# Reading a Binding Site: Mutations on a Nanobody Against a DUF2283 Protein

The target is a DUF2283 domain-containing protein from Planctomycetota, and the stretch shown may be one domain of a longer protein. The binder is a nanobody, a single antibody domain that reaches its target mainly through three loops, CDR1, CDR2 and CDR3. Every structure and every binding outcome here is computed, not measured, so whether any of these designs really binds is unknown.

Target sequence: MKTIKILEKKENLDWDYDEDADVLYISIGEPTKAVSVDVGEGVIVRYSEEKGEVVGLTIIGVKEKTLSAIREKS

Starting binder sequence: QVQLVESGGGLVQAGGSLRLSCAVSGRTEDIDVMGWFRQAPGKEREFVATIFRNSDITLYADSVKGRFTISRDTAKNMVFLQMNSLKIEDTALYYCAVASDLKVMLKNPGGRQVYWGQGTQVTVSS

Computed backbone of the complex, before any changes:
């Protein structure tokens, strides 16, 4: 069984928020080729098949989810 | 080498509908997202909609949300844009695009990692 590395090293963590698209990009390590894996709730894991590790997260609808959740708690 | 061919543009009255199609061919194994952009005369090219190749996750610009629907046919390597309730301000040259990931497509669309079609004109009249 191939071991998949998730957040084992916290080097070169970076994030970028695209306000127009309401998408948060989280990058782990150097830019590399990866595939997108839908893990639900608007969260996409970027997985490097070559390295066998997670290299990023993409969170869609961050502001929309946040506002909806806050309003529903009142 | 990736080639994209758009079709379905034309002249339509405000309130009407059009469906755009894009056929994607060539070396597509590194393509993970497909989408539509548009450019009106004198304006910068803007994002319209995107869909992931291997999931049904979609993303829309606020200006088209609720009126436009992106879809795909994975067996035929096609992506579609259903445009309803068209407005005069939707008039633009519509481009199909594909890329290796969402960030490349949305934040660096002019880069070498994004492939573009030639565009199809949509004109909405009053």
């Amino acid at each position: 069984m191939k071991t998949i590395k998730i957040l084992e090293k916290k080097e070169n963590l970076d994030w970028d928020y695209d306000e127009d698209a309401d998408v948060l990009y989280i990058s782990i390590g150097e830019p590399t080729k990866a595939v997108s894996v839908d893990v639900g709730e608007g969260v996409i894991v970027r997985y490097s098949e070559e390295k066998g590790e997670v290299v990023g997260l993409t969170i869609i609808g961050v502001k929309e989810k946040t506002l909806s959740a806050i309003r529903e708690k009142s | 080498q990736v080639q994209l061919v758009e079709s379905g543009g034309g002249l339509v009255q405000a309130g009407g509908s059009l469906r755009l199609s894009c056929a994607v061919s060539g070396r597509t194994e590194d393509i993970d997202v497909m989408g539509w952009f548009r450019q009106a005369p004198g304006k910068e090219r803007e994002f319209v909609a995107t869909i992931f190749r291997n999931s049904d996750i979609t993303l829309y610009a606020d200006s088209v949300k609720g009126r436009f629907t992106i879809s795909r046919d994975t067996a035929k390597n096609m992506v579609f844009l259903q445009m309803n309730s068209l407005k005069i301000e939707d008039t633009a040259l519509y481009y199909c695009a594909v890329a290796s990931d969402l960030k490349v497509m949305l934040k660096n669309p002019g880069g070498r990692q994004v492939y573009w079609g030639q565009g199809t004109q949509v004109t909405v009249s009053s």

Residues are numbered sequentially along each chain as shown, not by an antibody numbering scheme.

The site lies mostly on the target's strands, and its chemistry is mixed. One region is acidic, with Asp16 and Asp18 close to Tyr25 and Val23. Another is greasy, around Ile44 and Ile60, with Ser36 and Asp38 nearby. Two basic residues, Lys33 and Arg46, add positive charge.

In the starting model, the binder's CDR1 places Asp30 at Lys33 and Asp32 at Ser36. CDR2 lays Phe52 over Ser36, Ile44 and Ile60, while Ser55 and Ile57 sit against Asp38. In CDR3, Asp101 pairs with Arg46, Leu102 covers Val23 and Tyr25, and Lys103 and Lys107 both meet Asp16.

Each round below changes the working design, which is the best design so far. Try to guess each answer before reading on.

## 1. D30Y/F52Q/S100L/K107R

Does D30Y/F52Q/S100L/K107R make this binder stickier to the target?

Prediction: No, less sticky. The starting design remains the working design. Before the change, Asp30 forms a salt bridge with the target's Lys33, Phe52 covers Ser36, Ile44 and Ile60, and Lys107 pairs with Asp16. Ser100 only grazes Ala34. The model does not settle where the new side chains go, so their contacts cannot be read. A likely factor is Gln52, which puts a polar group where an aromatic ring met greasy residues, but four mutations arrive together and none can be singled out.

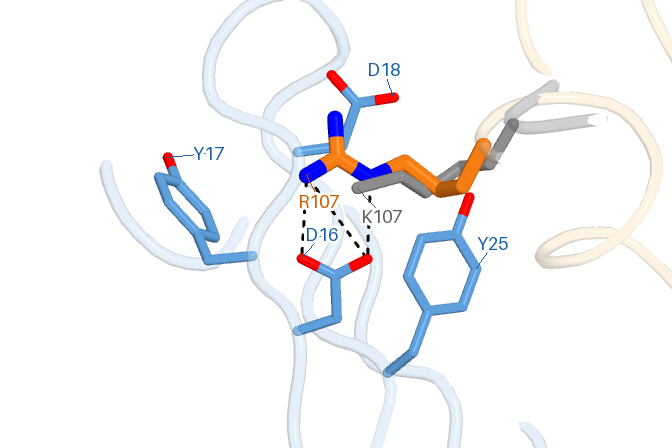
Close-up of K107R with the target's Asp16, Tyr17, Asp18 and Tyr25; the old side chain is gray, the new one orange and the target's residues blue. Here and below, any dashes link polar atoms that lie close in one sampled model; the description keeps to bonds found in a majority of the models.

## 2. D30Y/F52P/L59H/S100A

How would binding to the target shift if the binder took on D30Y/F52P/L59H/S100A?

Prediction: It would likely weaken, and the working design stays as it is. Asp30 and Phe52 are replaced again, this time alongside Leu59, a CDR2 residue lightly touching the target's Ala21, Val23 and Ile60, and Ser100 at the edge of the site. The new contacts are too uncertain to describe. Tyr30 has no negative charge to offer Lys33, and Pro52 has no aromatic ring, so either loss may contribute. The round cannot divide the blame.

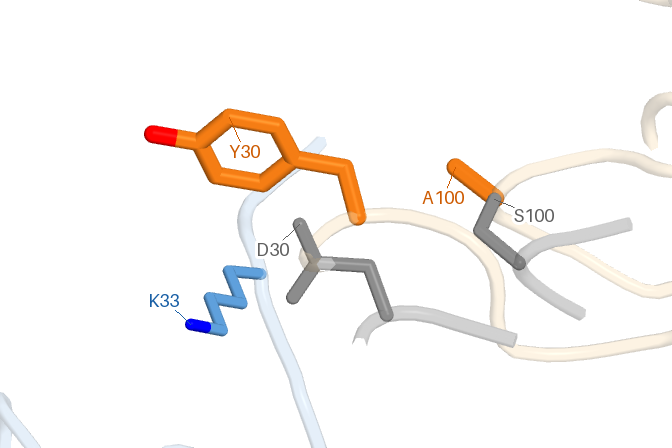
Close-up of D30Y and S100A with the target's Lys33.

## 3. F52I/L59F/D101S/L106E

Suppose someone swapped in F52I/L59F/D101S/L106E. Would that be an upgrade for binding?

Prediction: No, a large downgrade, and the working design is kept. Asp101 starts with a salt bridge to the target's Arg46, which Ser101 is too neutral to form. Leu106, in CDR3, begins as a light neighbor of Asp18, Ala21 and Tyr25. Glu106 brings negative charge toward Asp18, where repulsion is a plausible part of the problem. The modelled positions of all four new side chains are unreliable, however, and their effects cannot be separated.

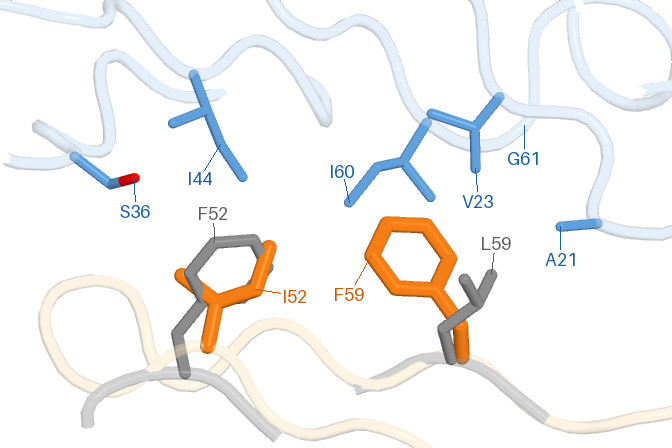
Close-up of L59F and F52I, with the variant laid onto the earlier design's pose, and the target's Ala21, Val23, Ser36, Ile44, Ile60 and Gly61.

## 4. L102D

What consequence does L102D have for the binding of the binder to the target?

Prediction: Binding becomes weaker, so Leu102 stays in the working design. This CDR3 leucine rests against the target's Val23 and Tyr25. The position of Asp102 is not modelled clearly enough to say what it touches instead. As a single mutation, though, this one isolates the position: the likely reason is that a charged, polar side chain suits these neighbors less well than a greasy one.

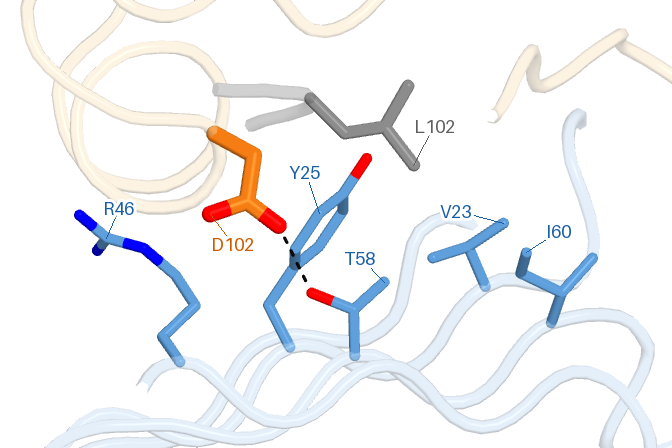
Close-up of L102D with the target's Val23, Tyr25, Arg46, Thr58 and Ile60.

## 5. L106R

In what direction, if any, would L106R move binding to the target?

Prediction: Upward. The mutation is carried forward, and Arg106 joins the working design. The old leucine makes only light contact with the target's Asp18, Ala21 and Tyr25, whereas Arg106 forms a salt bridge with Asp18. Nearby, the binder's Leu59 now rests on Ala21, while Lys103 gives up its salt bridge with Asp16. The simplest inference is that positive charge suits this acidic corner, enough to outweigh what Lys103 loses.

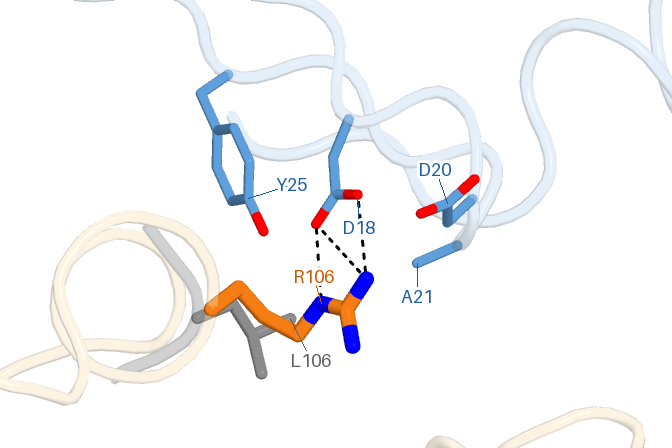
Close-up of L106R with the target's Asp18, Asp20, Ala21 and Tyr25.

## 6. D32L/D101Q/K103W/K107R

Describe how the D32L/D101Q/K103W/K107R variant binds the target compared with the working design.

Prediction: It binds much more weakly than the reference, which is retained. In the working design, Asp32 hydrogen-bonds to the target's Ser36 and pairs with Arg46, which Asp101 also engages. Lys103 lies against Asp16 and Tyr25, and Lys107 pairs with Asp16. The new contacts cannot be read with confidence. D32L and D101Q together remove two negative charges near Arg46, a probable cost, though the other mutations may matter too.

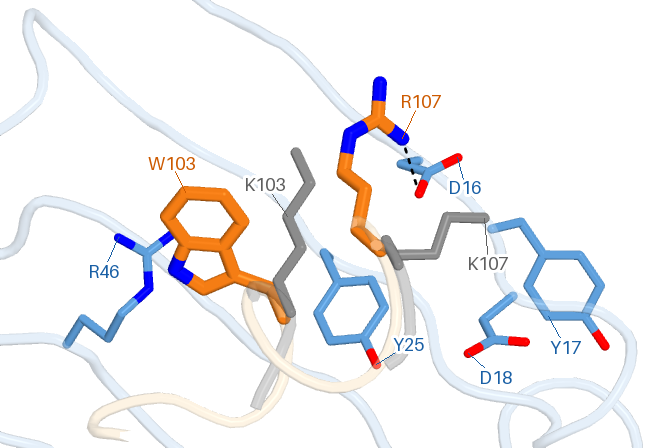
Close-up of K107R and K103W with the target's Asp16, Tyr17, Asp18, Tyr25 and Arg46.

## 7. F52L/S55Q/S100D/K103I

Does F52L/S55Q/S100D/K103I make this binder stickier to the target?

Prediction: No, far less sticky, and the working design does not change. Phe52 covers the target's Ser36 and Ile44, and Lys103 lies along Asp16 and Tyr25. Ser55 and Ser100 have only slight contact, with Asp38 and Arg46 respectively. No dependable placement emerges for the replacements. Leu52 is greasy but not aromatic, and Ile103 has no charge to offer Asp16; both may hurt, and the round cannot say which matters more.

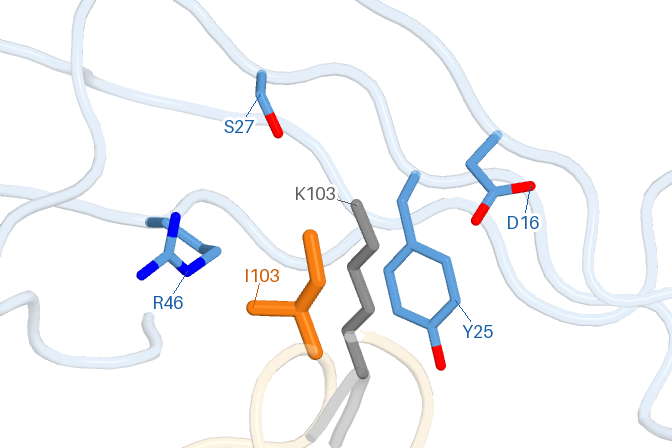
Close-up of K103I with the target's Asp16, Tyr25, Ser27 and Arg46.

## 8. D32E/F52Y

How would binding to the target shift if the binder took on D32E/F52Y?

Prediction: It would probably strengthen, and both mutations enter the working design. Asp32 had hydrogen-bonded to the target's Ser36 and paired with Arg46. Glu32 instead lies against Val35 and Ser36 and hydrogen-bonds to the backbone of Ser36. Tyr52 keeps the contacts of Phe52 with Ser36 and Ile44. Elsewhere, Ser55 gains a hydrogen bond to Asp38, and Ile57 reaches Ile60. One inference is that tyrosine suits this mixed patch by staying aromatic while adding a polar group, but the two mutations are not tested apart.

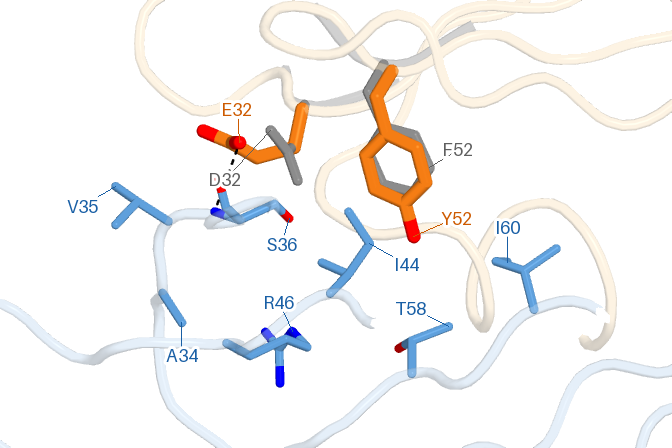
Close-up of F52Y and D32E with the target's Ala34, Val35, Ser36, Ile44, Arg46, Thr58 and Ile60.

## 9. D30Y/R106H

Suppose someone swapped in D30Y/R106H. Would that be an upgrade for binding?

Prediction: No, a large downgrade, so Asp30 and Arg106 stay. Tyr30 loses steady contact with the target's Lys33, and His106 replaces the salt bridge to Asp18 with a hydrogen bond. Some contacts appear elsewhere, including Glu32 with Arg46 and the binder's Phe47 with Ala21, while Tyr52 leaves Ser36 and Leu59 leaves Val23. Histidine usually carries less positive charge than arginine, which may explain part of the drop; D30Y may explain the rest.

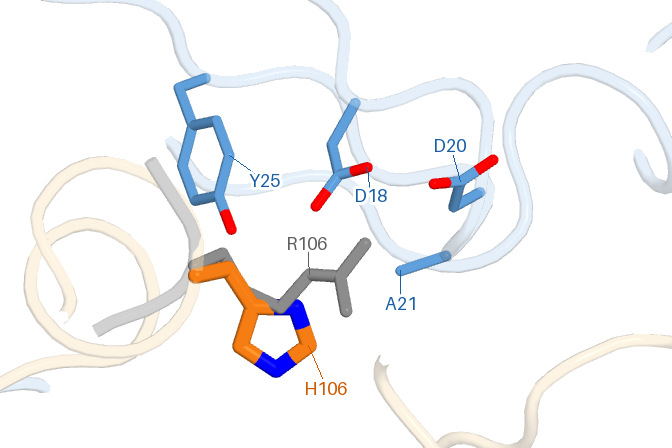
Close-up of R106H with the target's Asp18, Asp20, Ala21 and Tyr25.

## 10. K107R

What consequence does K107R have for the binding of the binder to the target?

Prediction: None to speak of; binding is about the same, and Lys107 stays in the working design. Lys107 has a salt bridge with the target's Asp16 and rests on Tyr25. Arg107 pairs with both Asp16 and Asp18 and hydrogen-bonds to the backbone of Tyr17. The added contacts look attractive, yet they bring no expected gain, and the model does not show why. The shared positive charge may be what counts most here.

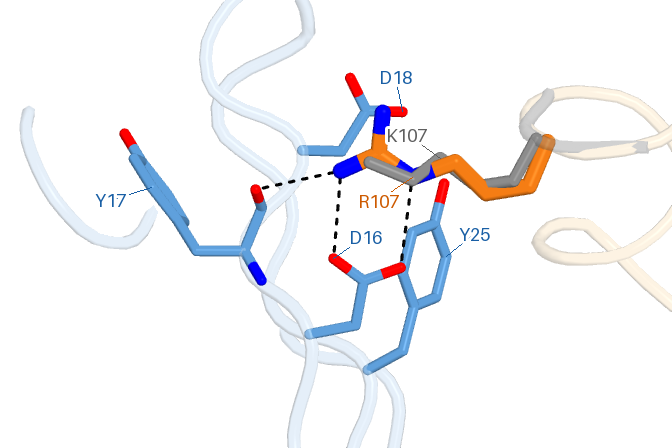
Close-up of K107R with the target's Asp16, Tyr17, Asp18 and Tyr25.

## 11. D30E/E32D/S55G/K107E

In what direction, if any, would D30E/E32D/S55G/K107E move binding to the target?

Prediction: Downward, and by a wide margin; the working design is unchanged. Glu30 does form a salt bridge with the target's Lys33, and Asp32 still hydrogen-bonds to Ser36. But Gly55 has no side chain with which to keep the hydrogen bond to Asp38, and Glu107 sets a negative charge near Asp16 and Asp18. That repulsion is a likely contributor, although four mutations share the result.

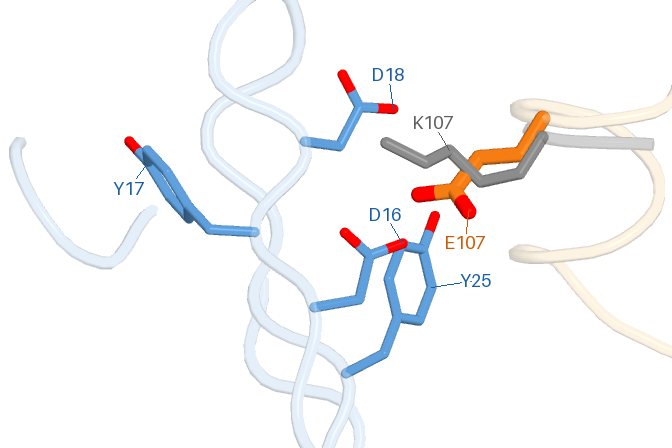
Close-up of K107E with the target's Asp16, Tyr17, Asp18 and Tyr25.

## 12. I57T/S100P/K107R/R112P

Describe how the I57T/S100P/K107R/R112P variant binds the target compared with the working design.

Prediction: It binds more tightly than the reference, and all four mutations are carried forward. Ile57 rests on the target's Ile44 and Ile60; Thr57 keeps Ile44 and adds a hydrogen bond to Asp38. Arg107 keeps the salt bridge to Asp16 and hydrogen-bonds to the backbone of Tyr17. Positions 100 and 112, both in CDR3, have no steady target contact before or after. Thr57's polar group near Asp38 may help, but the prolines cannot be ruled out, and contacts alone do not settle the matter.

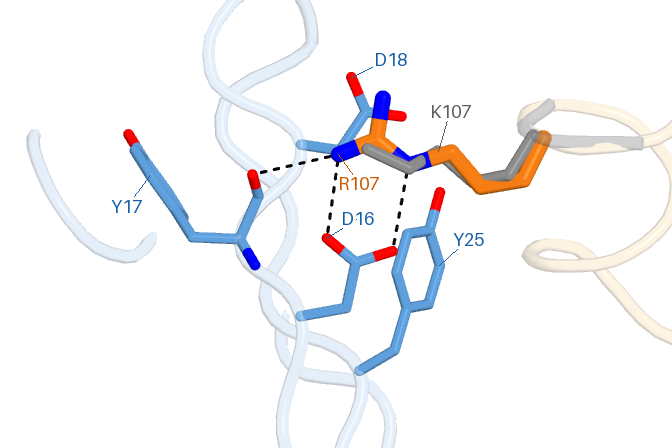
Close-up of K107R with the target's Asp16, Tyr17, Asp18 and Tyr25.

## 13. R106L

Does R106L make this binder stickier to the target?

Prediction: No, less sticky, so Arg106 remains. Leu106 gives up the salt bridge to the target's Asp18 and makes only light contact with Asp18, Ala21 and Tyr25. Around it, Leu59 leaves Ala21, and Arg107 gains Tyr25 but loses its hydrogen bond to the backbone of Tyr17. Losing the positive charge beside Asp18 is the likeliest reason.

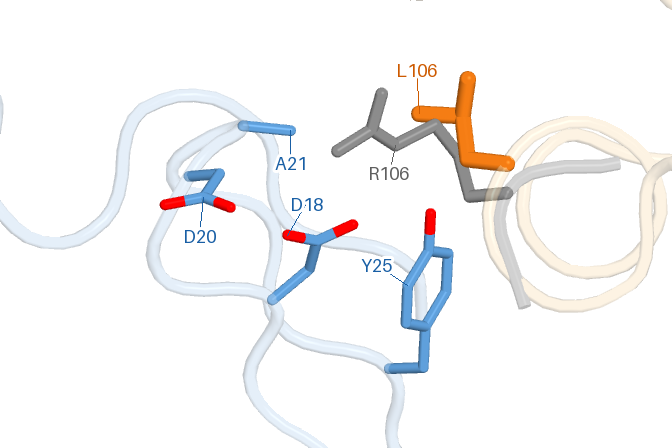
Close-up of R106L with the target's Asp18, Asp20, Ala21 and Tyr25.

## 14. T57N/D101Q

How would binding to the target shift if the binder took on T57N/D101Q?

Prediction: It would likely weaken, and the working design holds. Asn57 keeps the hydrogen bond to the target's Asp38 and the contact with Ile44, and also reaches Ile60. Gln101 still touches Arg46 and hydrogen-bonds to it, but the salt bridge is gone. Glu32 also loses contact with Val35. The missing negative charge at position 101 is a reasonable suspect, though T57N is not cleared.

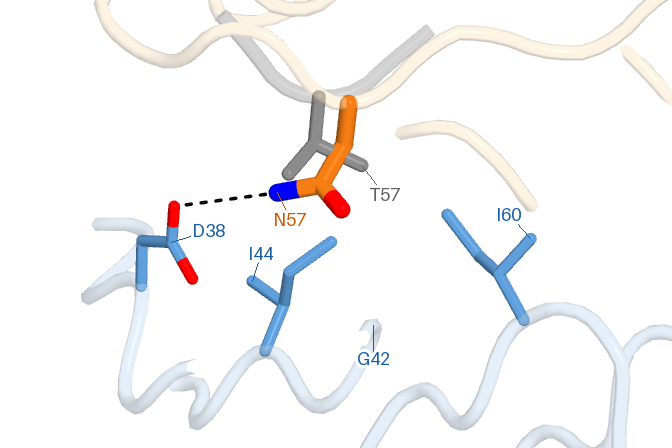
Close-up of T57N with the target's Asp38, Gly42, Ile44 and Ile60.

## 15. E32T/Y52I/S55T/T57Y

Suppose someone swapped in E32T/Y52I/S55T/T57Y. Would that be an upgrade for binding?

Prediction: No, a major downgrade, and none of the four is kept. Thr32 touches the target's Ser36 but no longer hydrogen-bonds to its backbone. Ile52 keeps Ile44 and loses Ser36. Thr55 stays against Asp38 without the hydrogen bond, and Tyr57 turns to Gly42 and Ile60, leaving Asp38 and Ile44. The combined loss of polar contacts probably matters, but no single mutation can be held responsible.

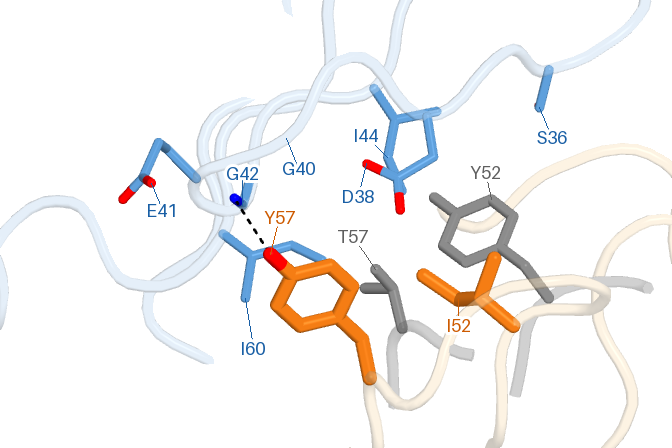
Close-up of T57Y and Y52I with the target's Ser36, Asp38, Gly40, Glu41, Gly42, Ile44 and Ile60.

## 16. Y52V/S55R/L102F/R106V

What consequence does Y52V/S55R/L102F/R106V have for the binding of the binder to the target?

Prediction: Binding becomes much weaker, and the working design stands. The residues replaced are Tyr52 on the target's Ser36 and Ile44, Ser55 at Asp38, Leu102 on Tyr25, and Arg106 paired with Asp18. The model gives no trustworthy view of their successors. Val106 cannot supply the positive charge that Asp18 had opposite it, a likely part of the loss; the shares of the other three stay unknown.

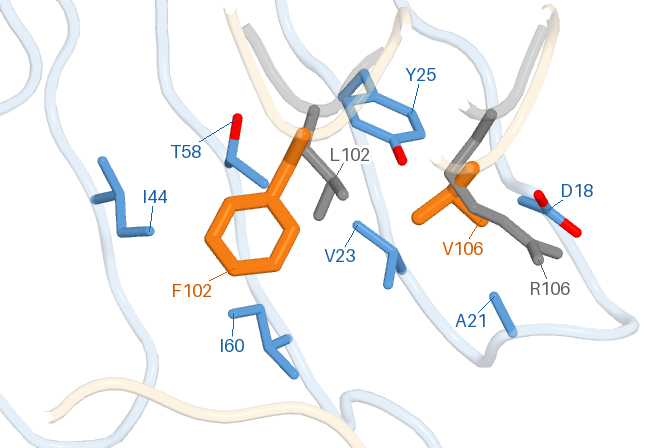
Close-up of L102F and R106V with the target's Asp18, Ala21, Val23, Tyr25, Ile44, Thr58 and Ile60.

## 17. R106Q

In what direction, if any, would R106Q move binding to the target?

Prediction: Downward, so Arg106 stays. Gln106 makes only light contact with the target's Asp18, Ala21 and Tyr25, and the salt bridge disappears. Lys103 regains a salt bridge with Asp16, while Asp30 loses its contact with Lys33. Glutamine is polar but uncharged, which suggests that polarity alone does not replace a positive charge here.

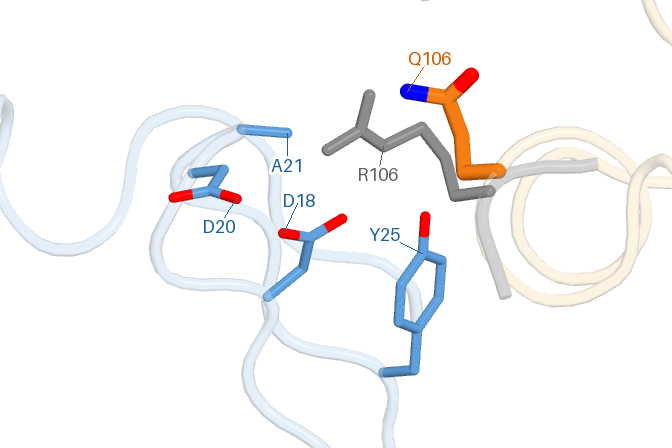
Close-up of R106Q with the target's Asp18, Asp20, Ala21 and Tyr25.

## 18. K103E

Describe how the K103E variant binds the target compared with the working design.

Prediction: It binds more weakly than the reference, and Lys103 is kept. Lys103 lies along the target's Asp16 and Tyr25. Glu103 still rests on Tyr25 but brings a negative charge close to Asp16, and Asp30 loses its contact with Lys33. Repulsion between like charges is the probable reason.

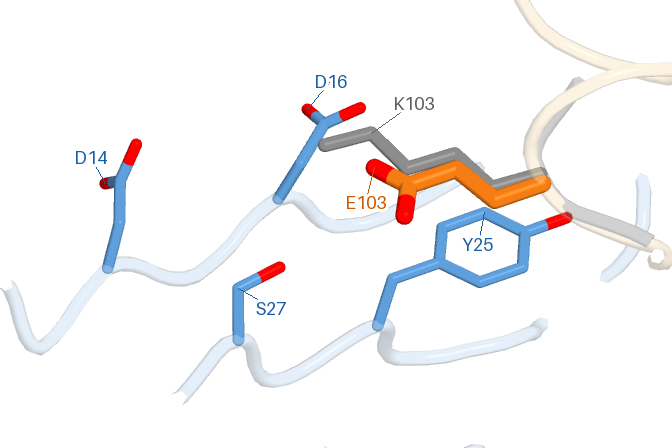
Close-up of K103E with the target's Asp14, Asp16, Tyr25 and Ser27.

## The resulting design

The best design overall is the one formed in round 12. It carries D32E, F52Y, I57T, S100P, L106R, K107R and R112P, and is predicted to bind far better than the starting nanobody.

Final binder sequence: QVQLVESGGGLVQAGGSLRLSCAVSGRTEDIEVMGWFRQAPGKEREFVATIYRNSDTTLYADSVKGRFTISRDTAKNMVFLQMNSLKIEDTALYYCAVAPDLKVMRRNPGGPQVYWGQGTQVTVSS

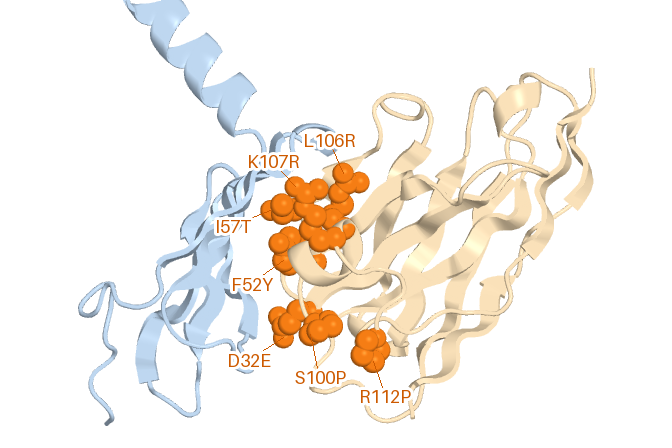
The whole final complex, with the target in pale blue, the binder in pale orange, and the side chains that differ from the start as orange spheres.

## What this target wants from a binder

The clearest lesson lies in CDR3, facing the acidic strand. The predictions favor arginine at position 106, beside Asp18: gaining it alone helps, and replacing it alone with leucine or glutamine hurts. Position 107 also appears to want positive charge, with lysine and arginine about equal when swapped alone. At 103, lysine is favored over glutamate. Acidic side chains near Asp16 and Asp18 are best avoided.

Position 102 favors a greasy side chain against Val23 and Tyr25. Leucine beats aspartate in a direct comparison, while phenylalanine is tried only in company.

Other lessons are more tentative, because the mutations came in groups. Position 52 seems to want an aromatic ring over Ser36 and Ile44: tyrosine appears in a predicted improvement, and every non-aromatic replacement appears in a weaker variant. Acidic residues look sensible at position 101, facing Arg46, and at position 30, facing Lys33. Glutamate at 32, serine at 55 and threonine at 57 belong to the best design and meet Ser36 or Asp38 through hydrogen bonds, but none is proven alone. The prolines at 100 and 112 remain unexplained.

Overall, the predictions favor matching each patch in kind: positive charge for the aspartates, negative charge for Lys33 and Arg46, and greasy or aromatic surface between them.